# Fitting a minibinder to the loop and strands of a Xanthocytophaga protein

An isoleucine, set in a loop between a glutamine and two threonines, was the most distinctive residue of this site: the starting binder met both its side chain and its backbone. It belonged to the target, a carboxypeptidase regulatory-like domain-containing protein from Xanthocytophaga. The binder was a helical miniprotein of 93 residues.

Target sequence: MKKAALGLLILTLLSFAFTTPKQITTTALRVTVLDDAGNIQEGAKVTLYKTQEDFEKEQNPVSAAQTTSNKGFVIFRSLEPKIYYVAVSKGDLDNSGGSTQTQELKSGAVNKVNIIIE

Starting binder: SNQARENFRLFLQNLQRFRQQLQEYLRSSEGQQASAERRQRAQQLLQQIEQEIQRAQNSRDEDSQFFGSPAYLQALQRLADEIIDIMIDDDDQ

This is the structural model for those sequences.
Amino acid sequence: MKKAALGLLILTLLSFAFTTPKQITTTALRVTVLDDAGNIQEGAKVTLYKTQEDFEKEQNPVSAAQTTSNKGFVIFRSLEPKIYYVAVSKGDLDNSGGSTQTQELKSGAVNKVNIIIE
Amino acid sequence: SNQARENFRLFLQNLQRFRQQLQEYLRSSEGQQASAERRQRAQQLLQQIEQEIQRAQNSRDEDSQFFGSPAYLQALQRLADEIIDIMIDDDDQ
Repeated sequence: MKKAALGLLILTLLSFAFTTPKQITTTALRVTVLDDAGNIQEGAKVTLYKTQEDFEKEQNPVSAAQTTSNKGFVIFRSLEPKIYYVAVSKGDLDNSGGSTQTQELKSGAVNKVNIIIE
Repeated sequence: SNQARENFRLFLQNLQRFRQQLQEYLRSSEGQQASAERRQRAQQLLQQIEQEIQRAQNSRDEDSQFFGSPAYLQALQRLADEIIDIMIDDDDQ
């Protein structure tokens, strides 16, 4: 029949394939924010990105930015065992002069990093 | 259908992976130094997961569309979150 009708059917079938369940991940990242004296920082905004480009352009964050608690950390859940890029700010302080990426995350663990803002 | 059987296999793979992760945590230095409450939560969750694996393996429902449903995926995600919650804090000093 019409080519448009066949194309719609194929797209519908591909949509089902794209919605099939994936492997659920227990990989997580705890980001603790410190100042340059080593004191934990409550109230710091932490944003996680999958790629350096997204980090540099401040686009497509992994999830909504989080604010550090009185323990000075946030948790990002359901991650892949990859390198992530971390943007942290509090007032005029940020991490642009220091560490901005993780090591490759260990699968199935809560990975822990300390990010210094200055 | 082939999709339903694949969803069932993915479900079992997730539960088996969750079981392995909890077992590895409990054997690890961090898990052995965790509070009694945290270790008890991990052991209770491990027992729940083992029961779910046994129930799934004894089921005749492997062709069920339920294993790909949003409700079932949400339940798997809640289990993953509970595992993460057990591992988040350092209680070891």

All structures and binding effects described here were computed, and only experiments could confirm them.

The binder's helix 1 ran along the target's loop around I24, while helix 5 crossed from that loop to strands bearing the target's R30, I75, R77 and V110. Every edit was made in the binder, and each variant was compared with the parent sequence, meaning the best design up to that point.

## Helices 1 and 5 against the loop and strands

The first edit, A80R, replaced a helix 5 alanine that only grazed the target's I24, T25 and T26. Once it was adopted, the binder was predicted to bind more loosely. The variant could not be placed reliably, so its contacts offered no explanation. This parent may have been unable to accommodate the long, charged side chain.

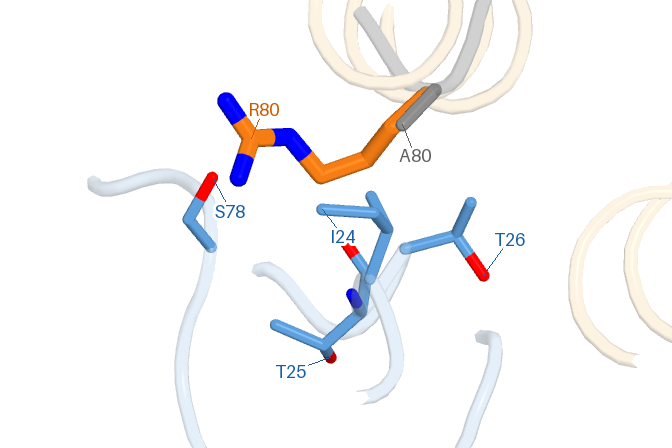
A80R overlaid on the parent's pose near the target's I24, T25, T26 and S78, with the old side chain gray, the new one orange and target residues blue. Throughout, dashed lines are the polar contacts of just the one model drawn; only those that persist from model to model count as bonds in the text.

D85Q changed a helix 5 aspartate that formed a salt bridge with the target's R77. Where this edit was made, predicted affinity slipped. No dependable pose emerged. Glutamine can form hydrogen bonds but carries no charge, so the lost attraction to arginine was the likely cost.

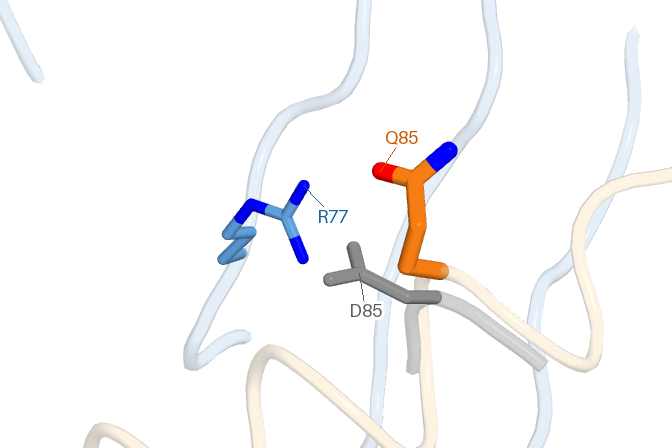
D85Q beside the target's R77.

I83S altered a helix 5 isoleucine resting against the target's T26. Set against the parent sequence, the variant was expected to bind more weakly. Its position on the target was uncertain. A polar hydroxyl may have suited this spot poorly, or this parent may have needed the nonpolar contact.

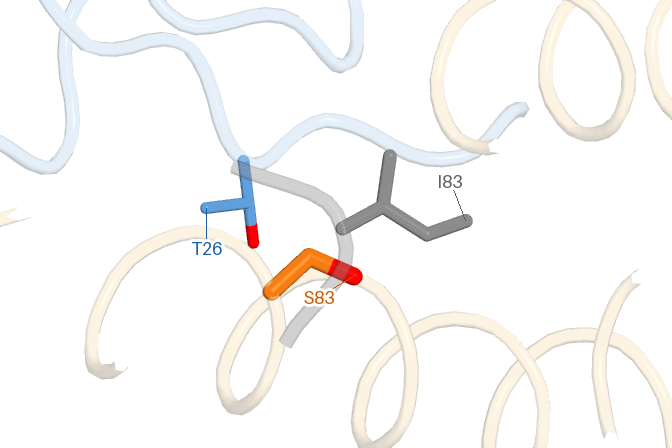
I83S beside the target's T26.

R17Q replaced a helix 1 arginine that lay along the target's Q23 and hydrogen-bonded to the backbone of its I24. With this edit, engagement with the target was predicted to be impaired. The complex could not be modelled with confidence, but the shorter glutamine plausibly lacked the reach to do both jobs.

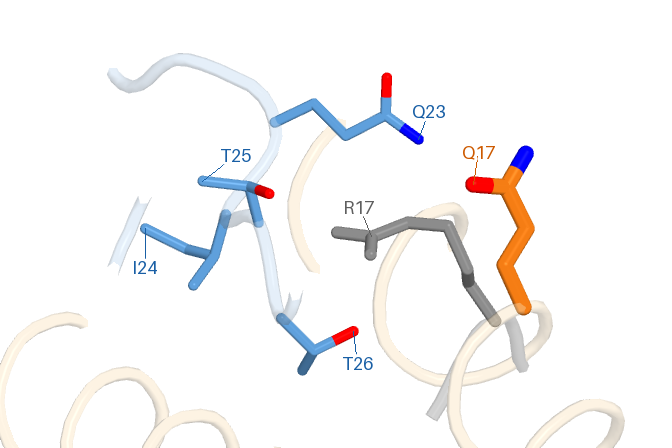
R17Q overlaid on the parent's pose near the target's Q23, I24, T25 and T26.

I88A trimmed a helix 5 residue whose side chain touched the target's F73, I75 and V110, and whose backbone hydrogen-bonded to the target's R30. The model suggested that affinity was higher than before, and the edit was carried forward. Alanine gave up the target's F73 but kept the other contacts. In addition, the binder's I84 reached the target's V110, and the backbone of the binder's M87 bonded to the target's K112. Removing bulk probably let the helix settle closer to the strands.

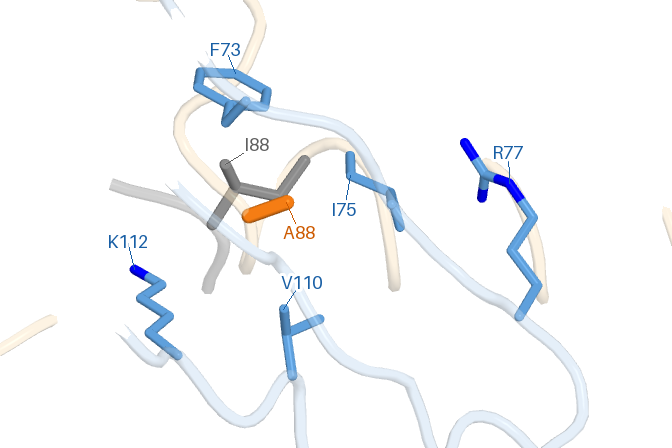
I88A among the target's F73, I75, R77, V110 and K112.

F18K exchanged a helix 1 phenylalanine that covered the target's I24 and T26. Predicted binding after this edit was greatly reduced. No trustworthy pose remained. Lysine probably failed to replace the ring's broad nonpolar face, while bringing a charge that would be costly to bury.

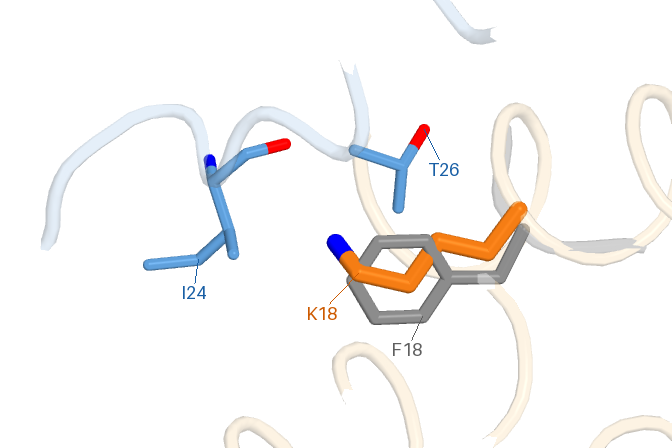
F18K overlaid on the parent's pose near the target's I24 and T26.

## Around the target's I24 and T26, and beyond

Q77Y enlarged a helix 5 glutamine that just brushed the target's I24. Once it was adopted, the binder was predicted to bind about as before, and the parent sequence stayed. The tyrosine did lie against the target's I24, but this extra contact apparently brought little net benefit.

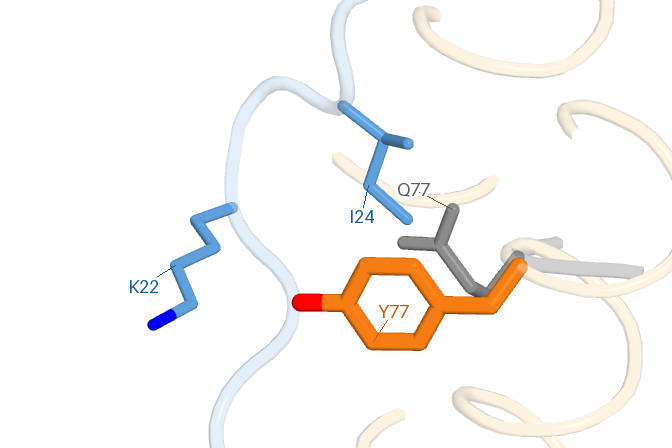
Q77Y near the target's K22 and I24.

Q21D changed a helix 1 glutamine that hydrogen-bonded to the target's T26 and touched both that residue and the target's G108. Where this edit was made, computed affinity climbed, and the variant became the parent sequence. Aspartate kept the hydrogen bond and the glycine contact but no longer pressed against the threonine, and the binder's N14 lost its packing against the target's I24. The contacts alone did not explain the gain, though a shorter, charged acceptor may have made a better hydrogen bond.

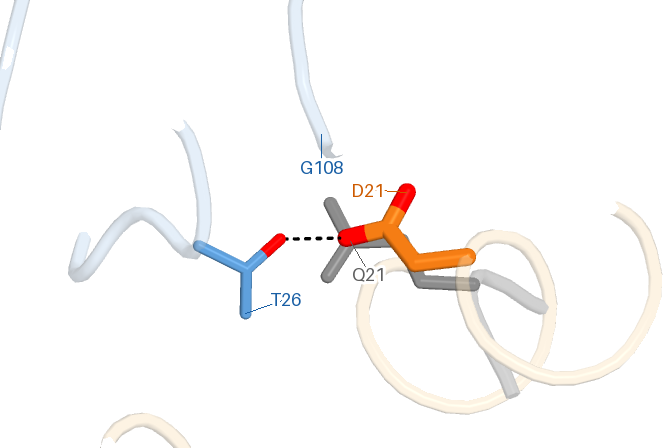
Q21D beside the target's T26 and G108.

Q77Y was then tried on the parent carrying I88A + Q21D, where the glutamine still made only glancing contact with the target's I24. Against this parent, the variant was predicted to bind more weakly. The tyrosine touched the target's P21 and I24, but the pose shifted and the binder's L73 lost its contact with that proline. The ring may have displaced a useful neighbor.

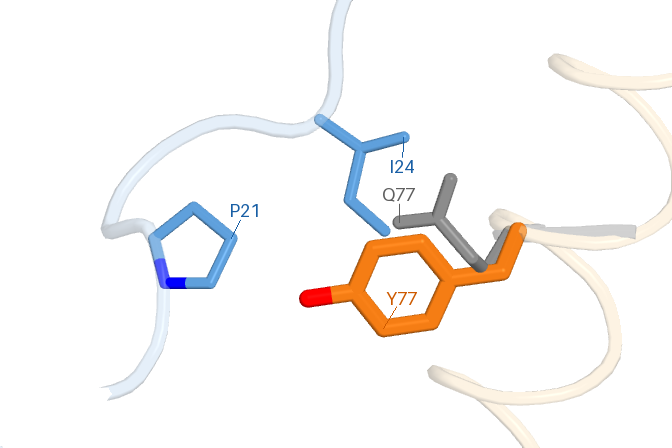
Q77Y near the target's P21 and I24.

R55A removed a helix 3 arginine that had no consistent contact with the target. With this edit, engagement was expected to be preserved, and the parent sequence was retained. The pose moved, but alanine likewise found no steady partner, as would be expected of a position outside the interface.

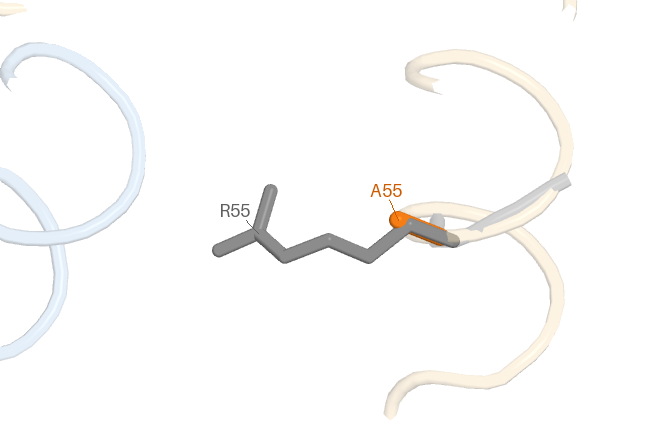
R55A with the parent overlaid on the variant's pose, and no target residue close enough to be drawn.

I83A returned to the helix 5 isoleucine lying against the target's T26. The model suggested that affinity stayed about where it was, so the edit was not kept. Alanine only skimmed the threonine, and the pose shifted. The binder's L73 gained contact with the target's I24, while the binder's L10 left the target's P21 and the binder's N14 lost its bond to the backbone of the target's I24. Bulk at position 83 thus seemed dispensable here. The earlier serine result could have reflected either polarity or the different parent.

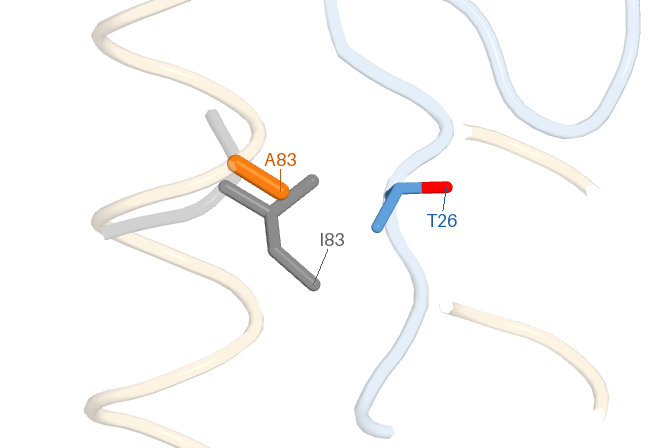
I83A beside the target's T26.

Q77Y + A80R changed two helix 5 residues that lightly touched the target's loop, the glutamine at I24 and the alanine at I24, T25 and T26. Predicted binding after these edits was improved, and both were carried forward. The tyrosine lay against the target's I24, while the arginine stretched along the target's I24, T25 and T26 and hydrogen-bonded to its S78. In the shifted pose, the binder's N7 gained hydrogen bonds to the target's F18 backbone and T20 backbone and side chain. The binder's L10 lost the target's P21, and the backbone of the binder's D81 lost its bond to the target's R77.

The two larger side chains may have supported a new seating along the loop. Neither had helped alone, but A80R had been tried singly only on the starting binder, so cooperation between them could not be separated from the influence of earlier edits.

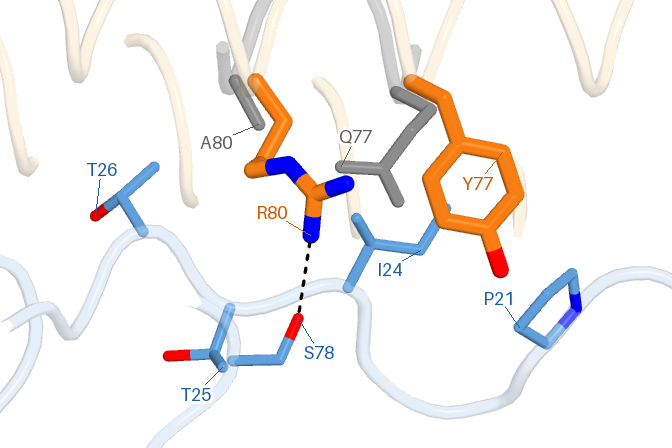
Q77Y + A80R near the target's P21, I24, T25, T26 and S78.

## The two ends of the interface

L73K replaced a helix 5 leucine nestled against the target's T20 and P21. Once it was adopted, the binder was predicted to bind far more loosely. It took a different pose, with the lysine only grazing the target's D36. A charged side chain was probably a poor substitute for leucine against the nonpolar proline ring.

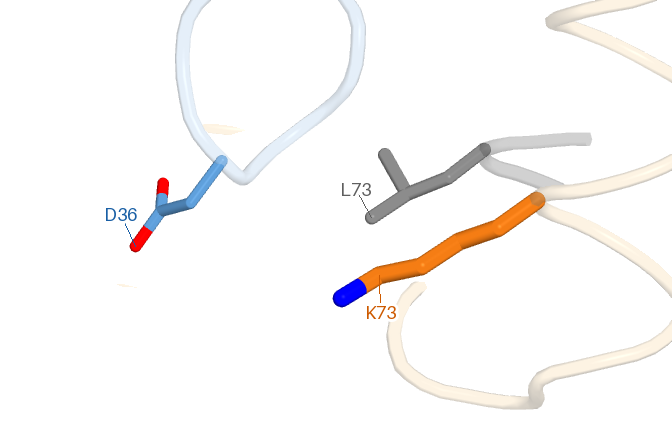
L73K near the target's D36, with the parent overlaid on the variant's pose.

A88F enlarged the helix 5 alanine that touched the target's I75 and V110 and bonded through its backbone to the target's R30. Where this edit was made, computed affinity fell sharply. Phenylalanine kept that bond and touched the target's R30, F73 and I75, but lost its V110. The pose shifted, and despite some new contacts along helix 1, the binder's N7 lost its hold on the target's F18, T19 and T20. Bulk at one end of the interface seemed to disturb the other.

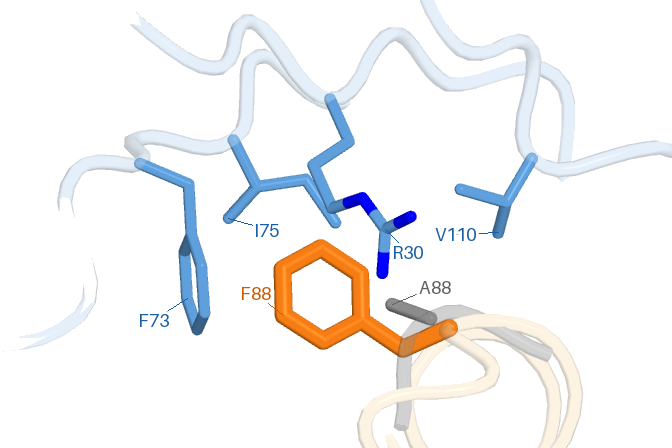
A88F among the target's R30, F73, I75 and V110, with the parent overlaid on the variant's pose.

Q3M + F18I altered two helix 1 residues: a glutamine that brushed the target's F18 and T19, and the phenylalanine covering the target's I24 and T26. Compared with the parent sequence, the variant was expected to bind much more weakly. It had no reliable pose. Loss of the ring was a plausible cause, given F18K, but the two edits were not tested apart.

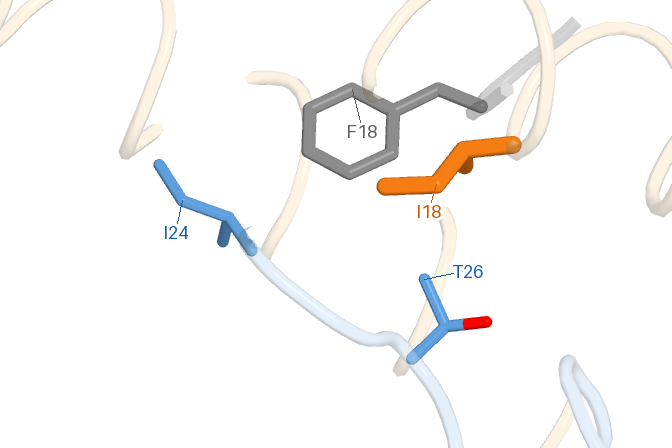
F18I, from Q3M + F18I, overlaid on the parent's pose near the target's I24 and T26.

S69W replaced a small serine in a binder loop that sat against the target's F18. With this edit, engagement was predicted to be severely impaired. The variant found no convincing placement. Although tryptophan can stack well with phenylalanine, there was probably too little room for it here.

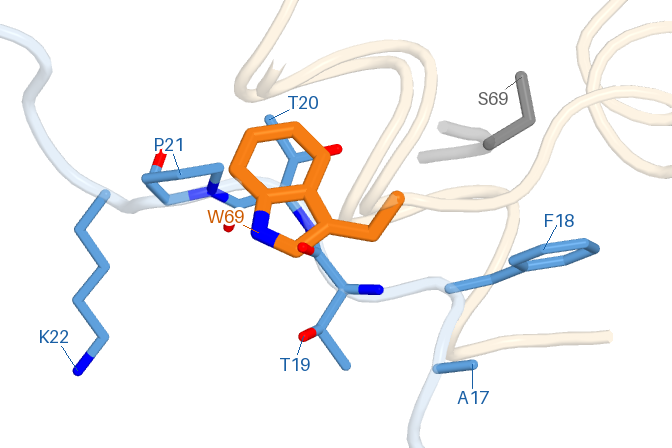
S69W overlaid on the parent's pose near the target's residues A17 through K22.

F67S + D90V changed a helix 4 phenylalanine whose backbone bonded to the target's T20, and a loop aspartate that lay against the target's R30 in a salt bridge. The model suggested that affinity was far lower than before. Serine made no steady contact, and valine only skimmed the target's I75 and V110. The pose shifted, and the binder's N7 again lost contacts with the target's F18, T19 and T20. Either the missing charge or the missing ring could have been responsible, or both.

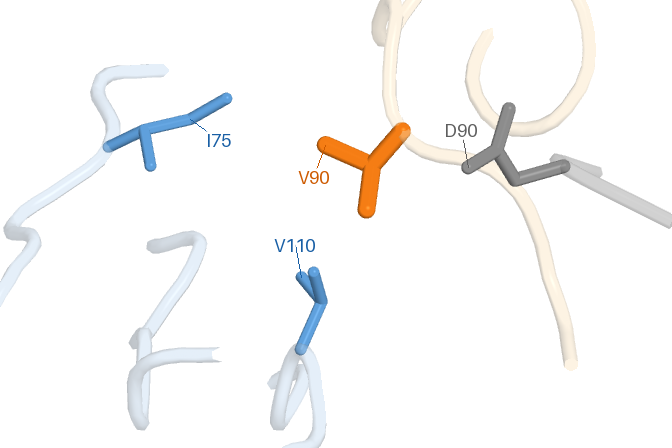
D90V, from F67S + D90V, near the target's I75 and V110, with the parent overlaid on the variant's pose.

A88L revisited the helix 5 alanine that met the target's R30, I75 and V110. Predicted binding after this edit was greatly reduced. Of those partners, leucine kept only I75. Helix 1 gained contacts with the target's P21 and K22, but the binder's N7 lost its bonds to the backbone of the target's F18 and T20. Isoleucine, phenylalanine and leucine had each fared worse than alanine, which pointed to a limit on size.

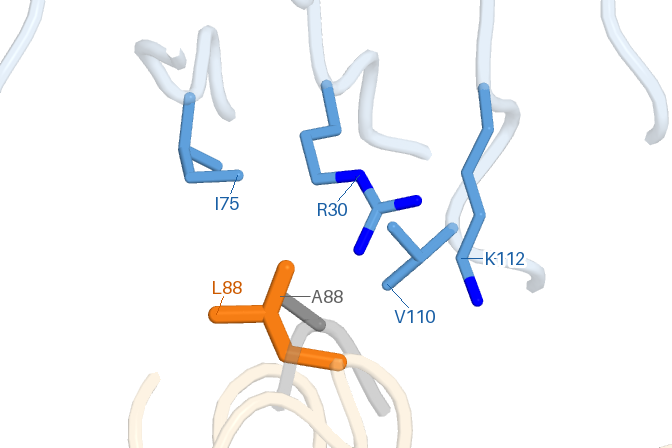
A88L among the target's R30, I75, V110 and K112.

E30D shortened a helix 2 glutamate that formed a salt bridge with the target's K112. Once it was adopted, the binder was predicted to bind much as before, and the parent sequence stayed. Aspartate kept the bridge, while the binder's D90 gained a salt bridge to the target's K71 and contact with its F73 and I75. The flexible lysine could apparently pair with an acid of either length.

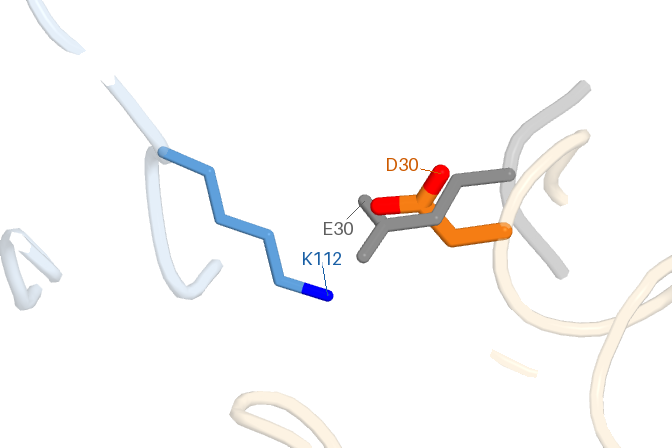
E30D beside the target's K112.

## What this target wants from a binder

The best design carried Q21D + Q77Y + A80R + I88A. It had a confidently modelled interface and was predicted to bind far better than the starting binder.

Final binder: SNQARENFRLFLQNLQRFRQDLQEYLRSSEGQQASAERRQRAQQLLQQIEQEIQRAQNSRDEDSQFFGSPAYLQALYRLRDEIIDIMADDDDQ

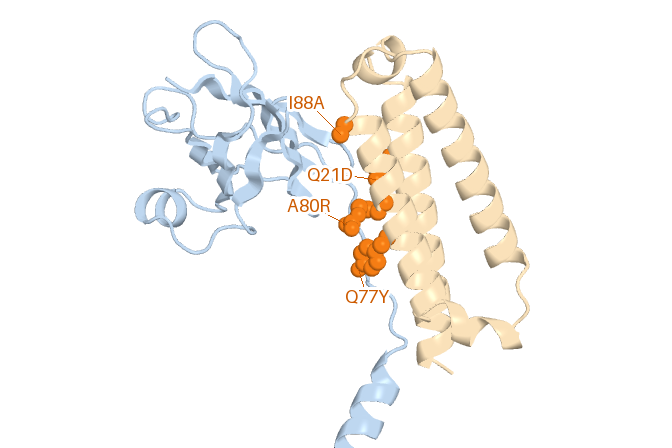
The whole final complex, with the target pale blue, the binder pale orange and side chains that differ from the start as orange spheres.

Along the target's loop, the predictions favored nonpolar cover, with the binder's F18 over the target's I24 and T26, and the binder's L73 against the target's T20 and P21. Around these, they favored a long arginine at binder position 17 and a short aspartate at 21. Tyrosine at 77 and arginine at 80 were favored as a pair, in a binder already carrying I88A + Q21D. The binder's N7 bonded to the loop's backbone, although it was never edited itself.

On the strands, the predictions favored a small alanine at binder position 88, with the binder's I84 and M87 against the target's V110. Acidic binder residues matched the basic rim: D85 met the target's R77, D90 its R30, and either glutamate or aspartate at position 30 its K112. Binder position 55 tolerated alanine, as did 83 in the parent tested.

The predictions argued against lysine at binder positions 18 and 73, bulk at 69 and 88, serine at 83 and loss of the charge at 85. They also showed that a side chain's value could depend on the sequence around it.